# Designing a minibinder for a winged helix-turn-helix regulator

Our target was a winged helix-turn-helix transcriptional regulator from Alphaproteobacteria: MSQEIQLADLARALAHPARLRILALLRDTPGCIGGTIVDAVGLAQSTVSEHLRILKSAGIITGEIDGPRICYALNPEALTPLTGFISGLTPPPDGACCAPAAREMT

We started from this 84-residue minibinder: TREAMKDVFRGLIELGSAPMELKRNGDERTFRLFAPIFVAAAKPALMLAERQDRVEGMPEDEEQARLRERLERMADEHERLLNQ

Predicted structure:
């Protein structure tokens, strides 16, 4: 029940091409600051900020305040409800951003 | 939780539309990154809906059936494009 709601919320947060492009950038560049994201995506700064807010509110990215800047990074565990909604499904990891917490990290 | 399942289908349909738009716009790399995630989420959701129908003896309403069929077609198309 609550997992079904969480799944729908995660799906909606990912349901924008610009947000997917932002996530692809953060996969390659952890800790990327907002200005770099704006340059890479080619959207207005206010639009990118709104997309980042949406992704952060859904738990898909994290934002660390570093003085006047916010450094954004993927939360790799956030997408687990999308890929692990049915128990027993475990995609083989290739270092993709949606892999569950890697065993080498623990 | 028929309403929760319809919500899941709506969200997944919206999700599946985003990688397709990226592919249409020429962003193949981002499409190939996220389309498998969509497929991996869509297929189990469809199987769960089928199980709920069998267990509850409660057929899905017309809206849920329409959403399910749309989601099935999207998942199949994403798989086809990934296999190219």
């Amino acid at each position: 029940m609550s997992q079904e709601i969480q799944l729908a919320d995660l799906a909606r947060a990912l349901a924008h091409p610009a947000r997917l492009r932002i996530l692809a950038l953060l996969r390659d560049t952890p800790g990327c600051i907002g200005g770099t994201i704006v340059d890479a995506v080619g959207l207005a700064q206010s639009t990118v900020s709104e997309h980042l807010r949406i992704l952060k509110s859904a738990g898909i990215i994290t934002g660390e305040i570093d003085g006047p800047r916010i450094c954004y990074a993927l939360n790799p565990e956030a997408l687990t409800p999308l890929t692990g909604f049915i128990s027993g499904l475990t995609p083989p990891p290739d270092g993709a951003c949606c892999a569950p917490a890697a065993r080498e990290m623990t | 939780t028929r309403e929760a399942m319809k919500d899941v289908f709506r969200g997944l349909i919206e999700l599946g539309s985003a990688p397709m738009e990226l592919k249409r716009n020429g962003d193949e790399r981002t499409f190939r990154l996220f389309a498998p995630i969509f497929v991996a989420a869509a297929k189990p959701a469809l199987m769960l809906a089928e199980r709920q129908d069998r267990v509850e003896g409660m057929p899905e309403d017309e809206e849920q059936a329409r959403l399910r069929e749309r989601l099935e077609r999207m998942a199949d198309e994403h798989e086809r494009l990934l296999n190219q």

The site was mostly helical, with hydrophobic target residues such as Leu7, Leu14, Leu20, Leu23 and Leu82 alongside charged ones such as Glu4, Arg12, Arg21, Arg27 and Asp28. The binder met it with its first two helices. Nothing here was measured; structures and binding effects alike were computational predictions.

1. The first variant combined D7E and P44G, and the predicted effect on binding, judged against the start, was an improvement. In binder helix 1, Glu7 kept the salt bridge that Asp7 had made with target Arg12, and its longer side chain also reached target Ile5. Binder Glu14 gained a bridge to the same arginine, while in helix 2, Gly44 gave up proline's contact with target Ile86. Either edit could have helped, and both were carried forward.

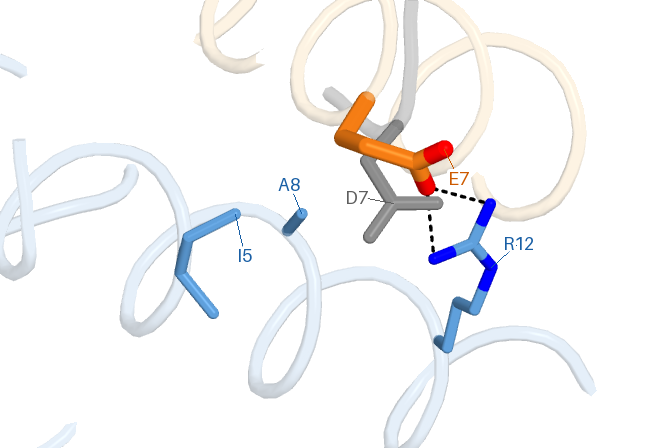
D7E near target Ile5, Ala8 and Arg12, with the old side chain gray, the new one orange and target residues blue. These views use one predicted model apiece and draw its polar contacts as dashes; the text counts only contacts that most of the models share.

2. With R10P and A41G in place, the target was predicted to be engaged worse than by the best design so far. Binder Ala41, in helix 2, had rested on target Leu82, whereas glycine only grazed target Ile86 and Leu89. Binder Arg10 had little contact to lose, but proline may have disturbed helix 1, where neighboring contacts disappeared.

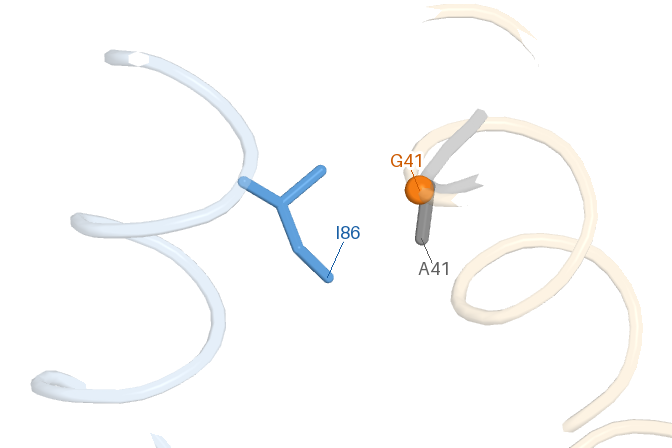
A41G near target Ile86, with the old binder laid onto the new pose.

3. Swapping in A4Y and A41V left a weaker binder in the prediction. Binder Tyr4 met target Glu4 as alanine had, and Val41 added target Phe85 and Ile86 to Leu82. The contacts did not explain the decline, though beta-branched valine generally suits helices less well than alanine.

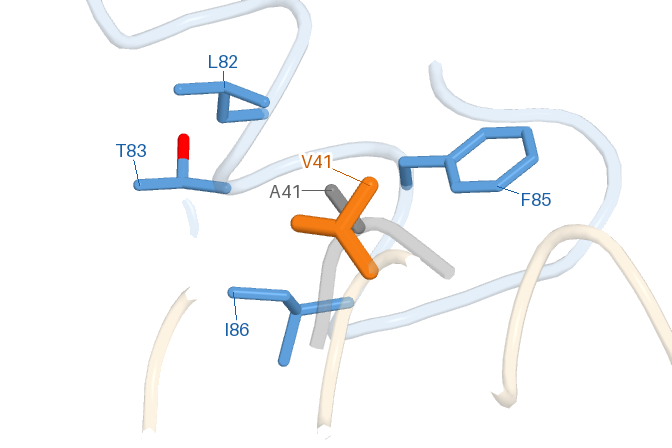
A41V among target Leu82, Thr83, Phe85 and Ile86.

4. Adding L22M and A41T was expected to weaken binding. In binder helix 1, Met22 kept target Pro17 and Arg21 but lost leucine's contact with target Leu20, and binder Asp27 lost its salt bridge to target Arg21. Binder Thr41 touched target Leu7 as well as Leu82, perhaps at the cost of placing a hydroxyl among hydrocarbons.

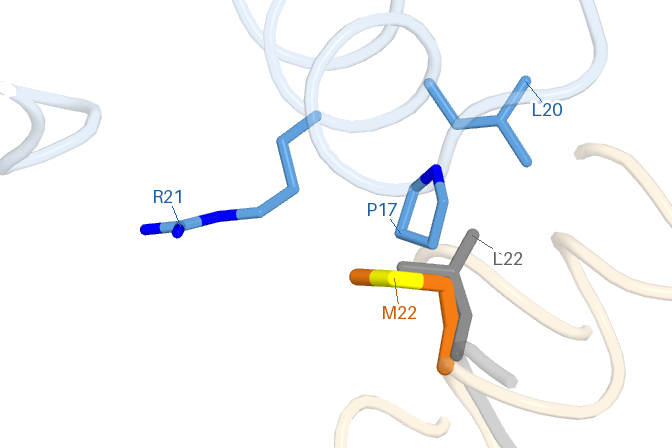
L22M beside target Pro17, Leu20 and Arg21.

5. For T1V and R29H, the computed effect on binding was about neutral. Binder position 1 by now had no stable contact, as threonine or valine. In helix 2, His29 replaced arginine's salt bridge to target Asp28 with a hydrogen bond, possibly an adequate substitute. Neither edit was kept.

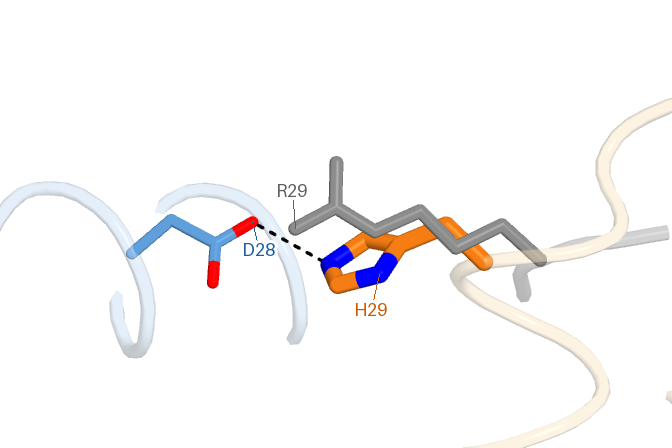
R29H beside target Asp28.

6. With V8L and L15F, the modelled binder engaged the target better than the best design so far. Both helix 1 positions kept their partners: binder Leu8 lay against target Glu4 and Leu7, and binder Phe15 against target Ala11 and Leu14. The larger hydrophobic side chains probably filled this surface more fully. Binder Ala4 and Leu48 also picked up target Ile5 and Glu4, respectively, and the two edits were carried forward together.

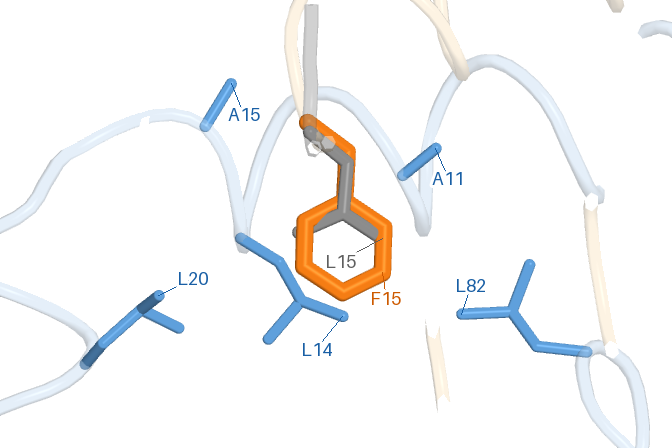
L15F among target Ala11, Leu14, Ala15, Leu20 and Leu82.

7. Swapping in F9L and A41P produced a far weaker predicted binder. Binder position 9 made no lasting target contact either way, while Pro41 left target Leu82 for Phe85 and Ile86. Proline cannot donate a backbone hydrogen bond, so it may have distorted helix 2.

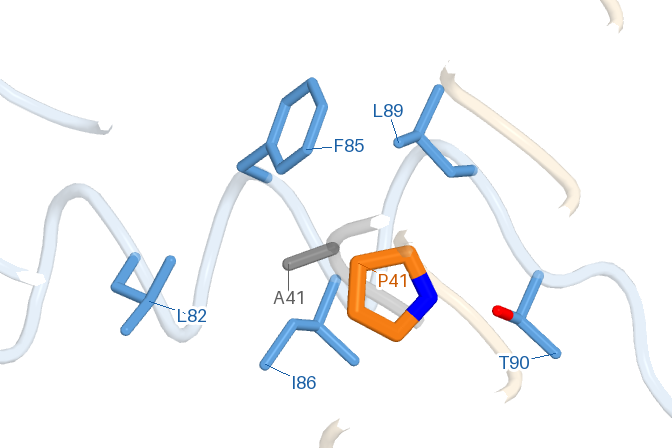
A41P near target Leu82, Phe85 and Ile86.

8. Adding L22Y and L33D was expected to make binding much weaker. Binder Tyr22 hydrogen-bonded to the backbone of target Pro17 but lost leucine's contacts with target Leu20 and Arg21. In helix 2, Asp33 traded packing against target Ala24 and Arg27 for a salt bridge to that arginine. The new polar contacts apparently could not repay the lost packing.

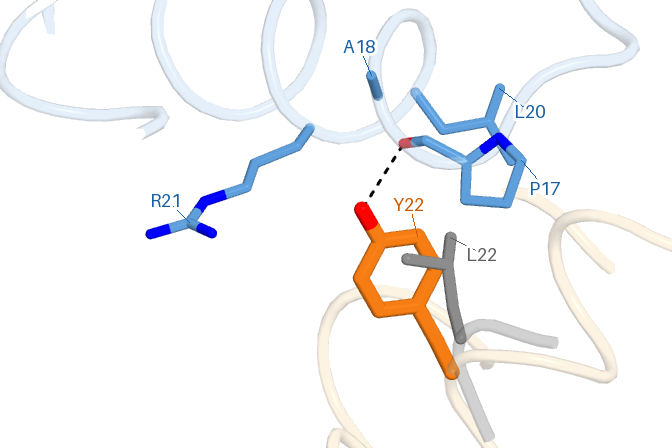
L22Y beside target Pro17, Ala18, Leu20 and Arg21.

9. The predicted effect of G11W with L22Y was a large reduction in binding. No reliable pose emerged, so there were no new contacts to read. Binder Gly11, in helix 1, had skimmed target Ala8, Ala11 and Arg12, and tryptophan may not have fitted there. Tyrosine may also have spoiled the packing that binder Leu22 provided.

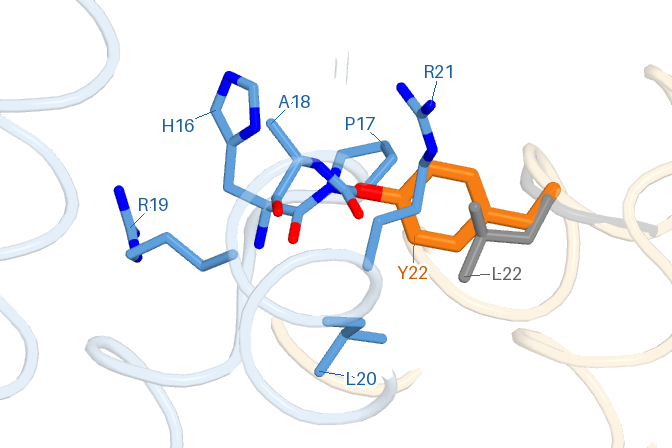
L22Y laid onto the earlier design's pose, near target Pro17, Leu20 and Arg21.

10. With T1S and E69R in place, predicted engagement was better than for the best design so far. Neither binder position, one in the opening loop and one in helix 3, held a target contact before or after, so the contacts did not explain the gain. Both edits were carried forward.

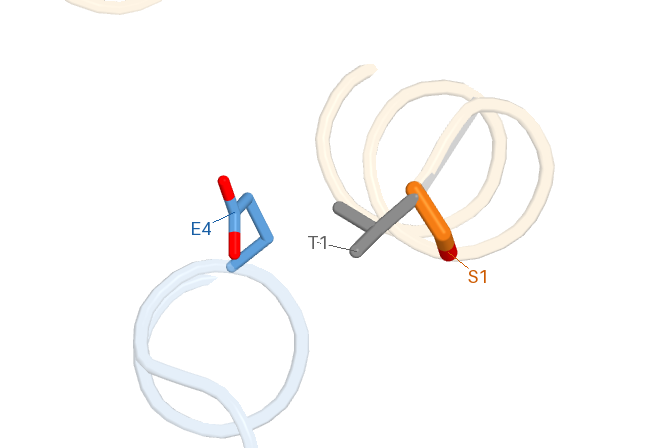
T1S shown with target Glu4.

11. After swapping in F34E and A41P, the binder ended up far weaker in the prediction, with no dependable pose. Binder Phe34, in helix 2, had covered target Leu20 and Leu23, and binder Ala41 had met target Leu82. A charge against those leucines, a proline in the helix, or both could have been responsible.

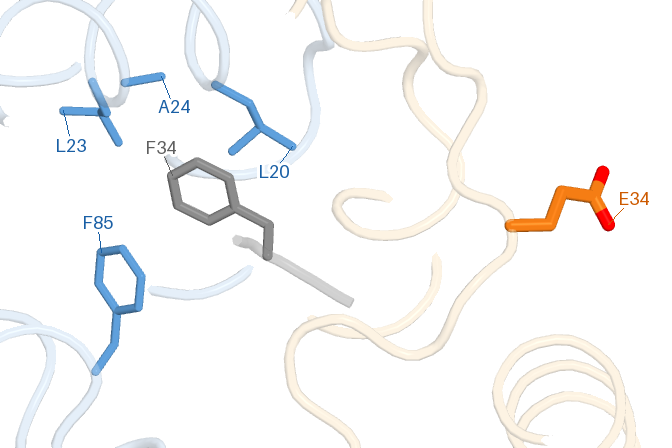
F34E laid onto the earlier pose, near target Leu20, Leu23, Ala24 and Phe85.

12. Adding F34K and L48G was expected to weaken binding greatly, and the binder could not be placed with confidence. Lysine probably suited target Leu20 and Leu23 poorly. Glycine removed the binder side chain that had touched target Glu4 and may have loosened helix 2.

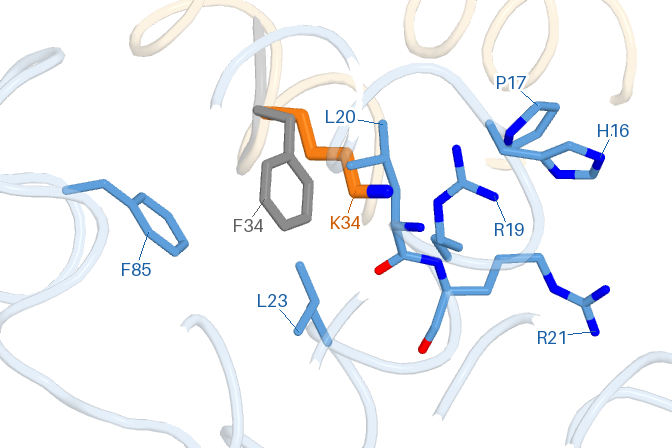
F34K laid onto the earlier pose, near target Leu20, Arg21 and Leu23.

13. For A4D and A18Y, the computed effect was a steep drop in binding, and the pose was uncertain. In helix 1, binder Ala18 had nestled among target Ala15, His16, Pro17 and Leu20, where tyrosine likely lacked room. Aspartate also put a charge where binder Ala4 had met target Ile5.

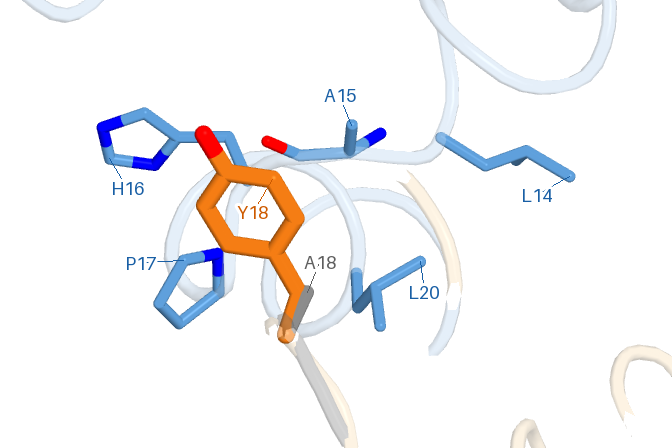
A18Y laid onto the earlier pose, near target Ala15, His16, Pro17 and Leu20.

14. With P19V and Q52M, the target was predicted to be engaged about as well as by the best design so far. Binder Val19 only brushed target Leu20, on which proline had rested, and that leucine exchanged binder Ala18 for Phe15. In helix 2, Met52 lost glutamine's hydrogen bond to target Glu4, suggesting the bond was dispensable. The edits were not kept.

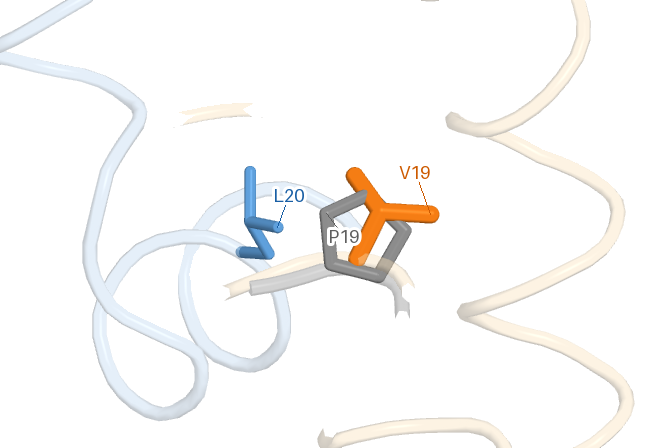
P19V beside target Leu20.

15. Swapping in R29K and Q52Y left predicted binding much like that of the best design so far. Binder Lys29 kept the salt bridge to target Asp28 without arginine's close approach to positively charged target Arg27, and binder Tyr52 preserved the hydrogen bond to target Glu4. Similar interactions plausibly gave a similar result, and neither edit went forward.

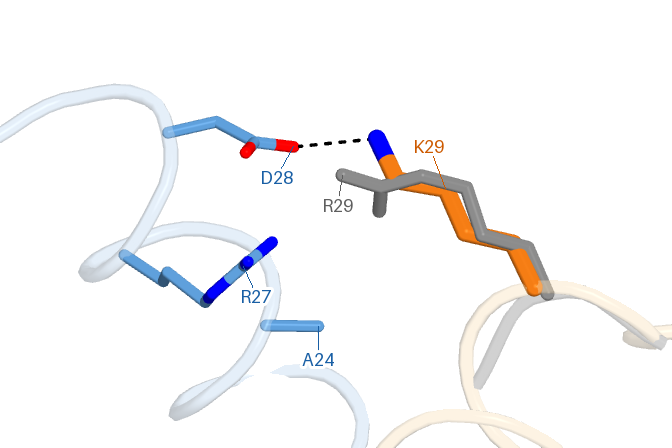
R29K near target Ala24, Arg27 and Asp28.

16. Adding G11Y and L22M was expected to make binding weaker. Binder Tyr11 pressed against target Ala8 and Arg12, which glycine had only skimmed, while binder Glu7 lost both target Ile5 and its bridge to Arg12. The ring may have crowded that pairing. Binder Met22 again lacked leucine's contact with target Leu20.

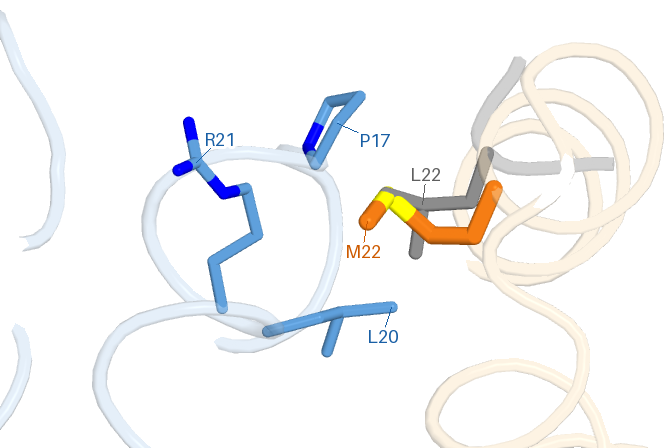
L22M shown with target Pro17, Leu20 and Arg21.

17. The modelled effect of F34P and A41P was a large loss of binding, with no trustworthy pose. The binder lost the ring that had covered target Leu20 and Leu23 and the alanine facing target Leu82, and two added prolines probably deformed helix 2.

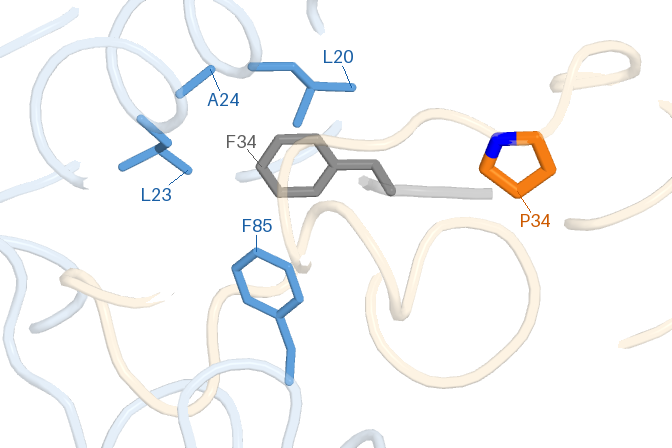
F34P laid onto the earlier pose, near target Leu20, Leu23, Ala24 and Phe85.

18. With E7Q and F34N in place, predicted engagement was far worse than for the best design so far, and no convincing complex emerged. Neutral glutamine could not reproduce binder Glu7's salt bridge to target Arg12, and small, polar asparagine was presumably a poor replacement for phenylalanine against target Leu20 and Leu23.

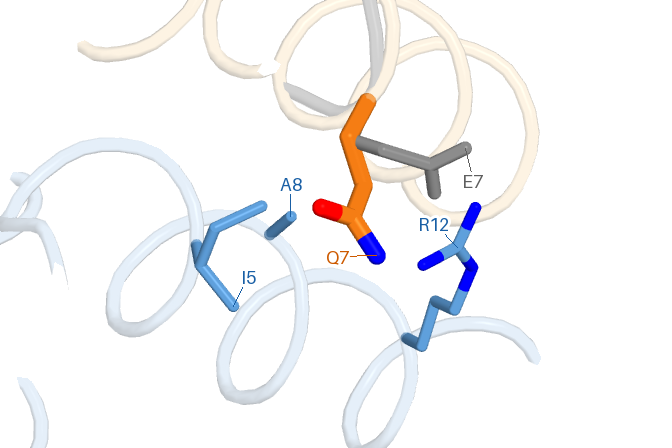
E7Q laid onto the earlier pose, near target Ile5, Ala8 and Arg12.

The best design overall was variant 10, carrying T1S, D7E, V8L, L15F, P44G and E69R. It was predicted to bind far better than the start, with a confidently modelled interface.

Its sequence was: SREAMKELFRGLIEFGSAPMELKRNGDERTFRLFAPIFVAAAKGALMLAERQDRVEGMPEDEEQARLRRRLERMADEHERLLNQ

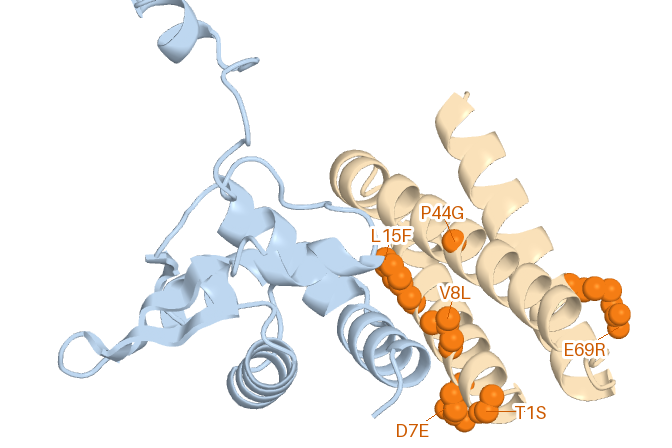
The whole final complex, with the target pale blue, the binder pale orange and side chains that differ from the start as orange spheres.

So what did this target want from a binder? Edits always came in pairs, so single-position preferences remained inferences. The predictions favored a hydrophobic face across two helices: binder Leu8 and Phe15 over target Leu7, Ala11 and Leu14, and binder Leu22, Leu33 and Phe34 along the target stretch from Pro17 to Arg27. Beside that face, they favored acidic binder side chains, Glu7 and Glu14, around target Arg12. They also favored small binder residues where the chains came close, namely Gly11, Ala18 and Ala41, while binder positions 19, 29 and 52 tolerated the alternatives tried.

The predictions disfavored variants with bulky rings at binder positions 11 or 18, methionine or tyrosine at 22, aspartate at 33, charged or polar residues at 34, or new prolines at 10, 34 or 41. Every variant that replaced binder Ala41 fared worse, even when the new side chain touched more of the target.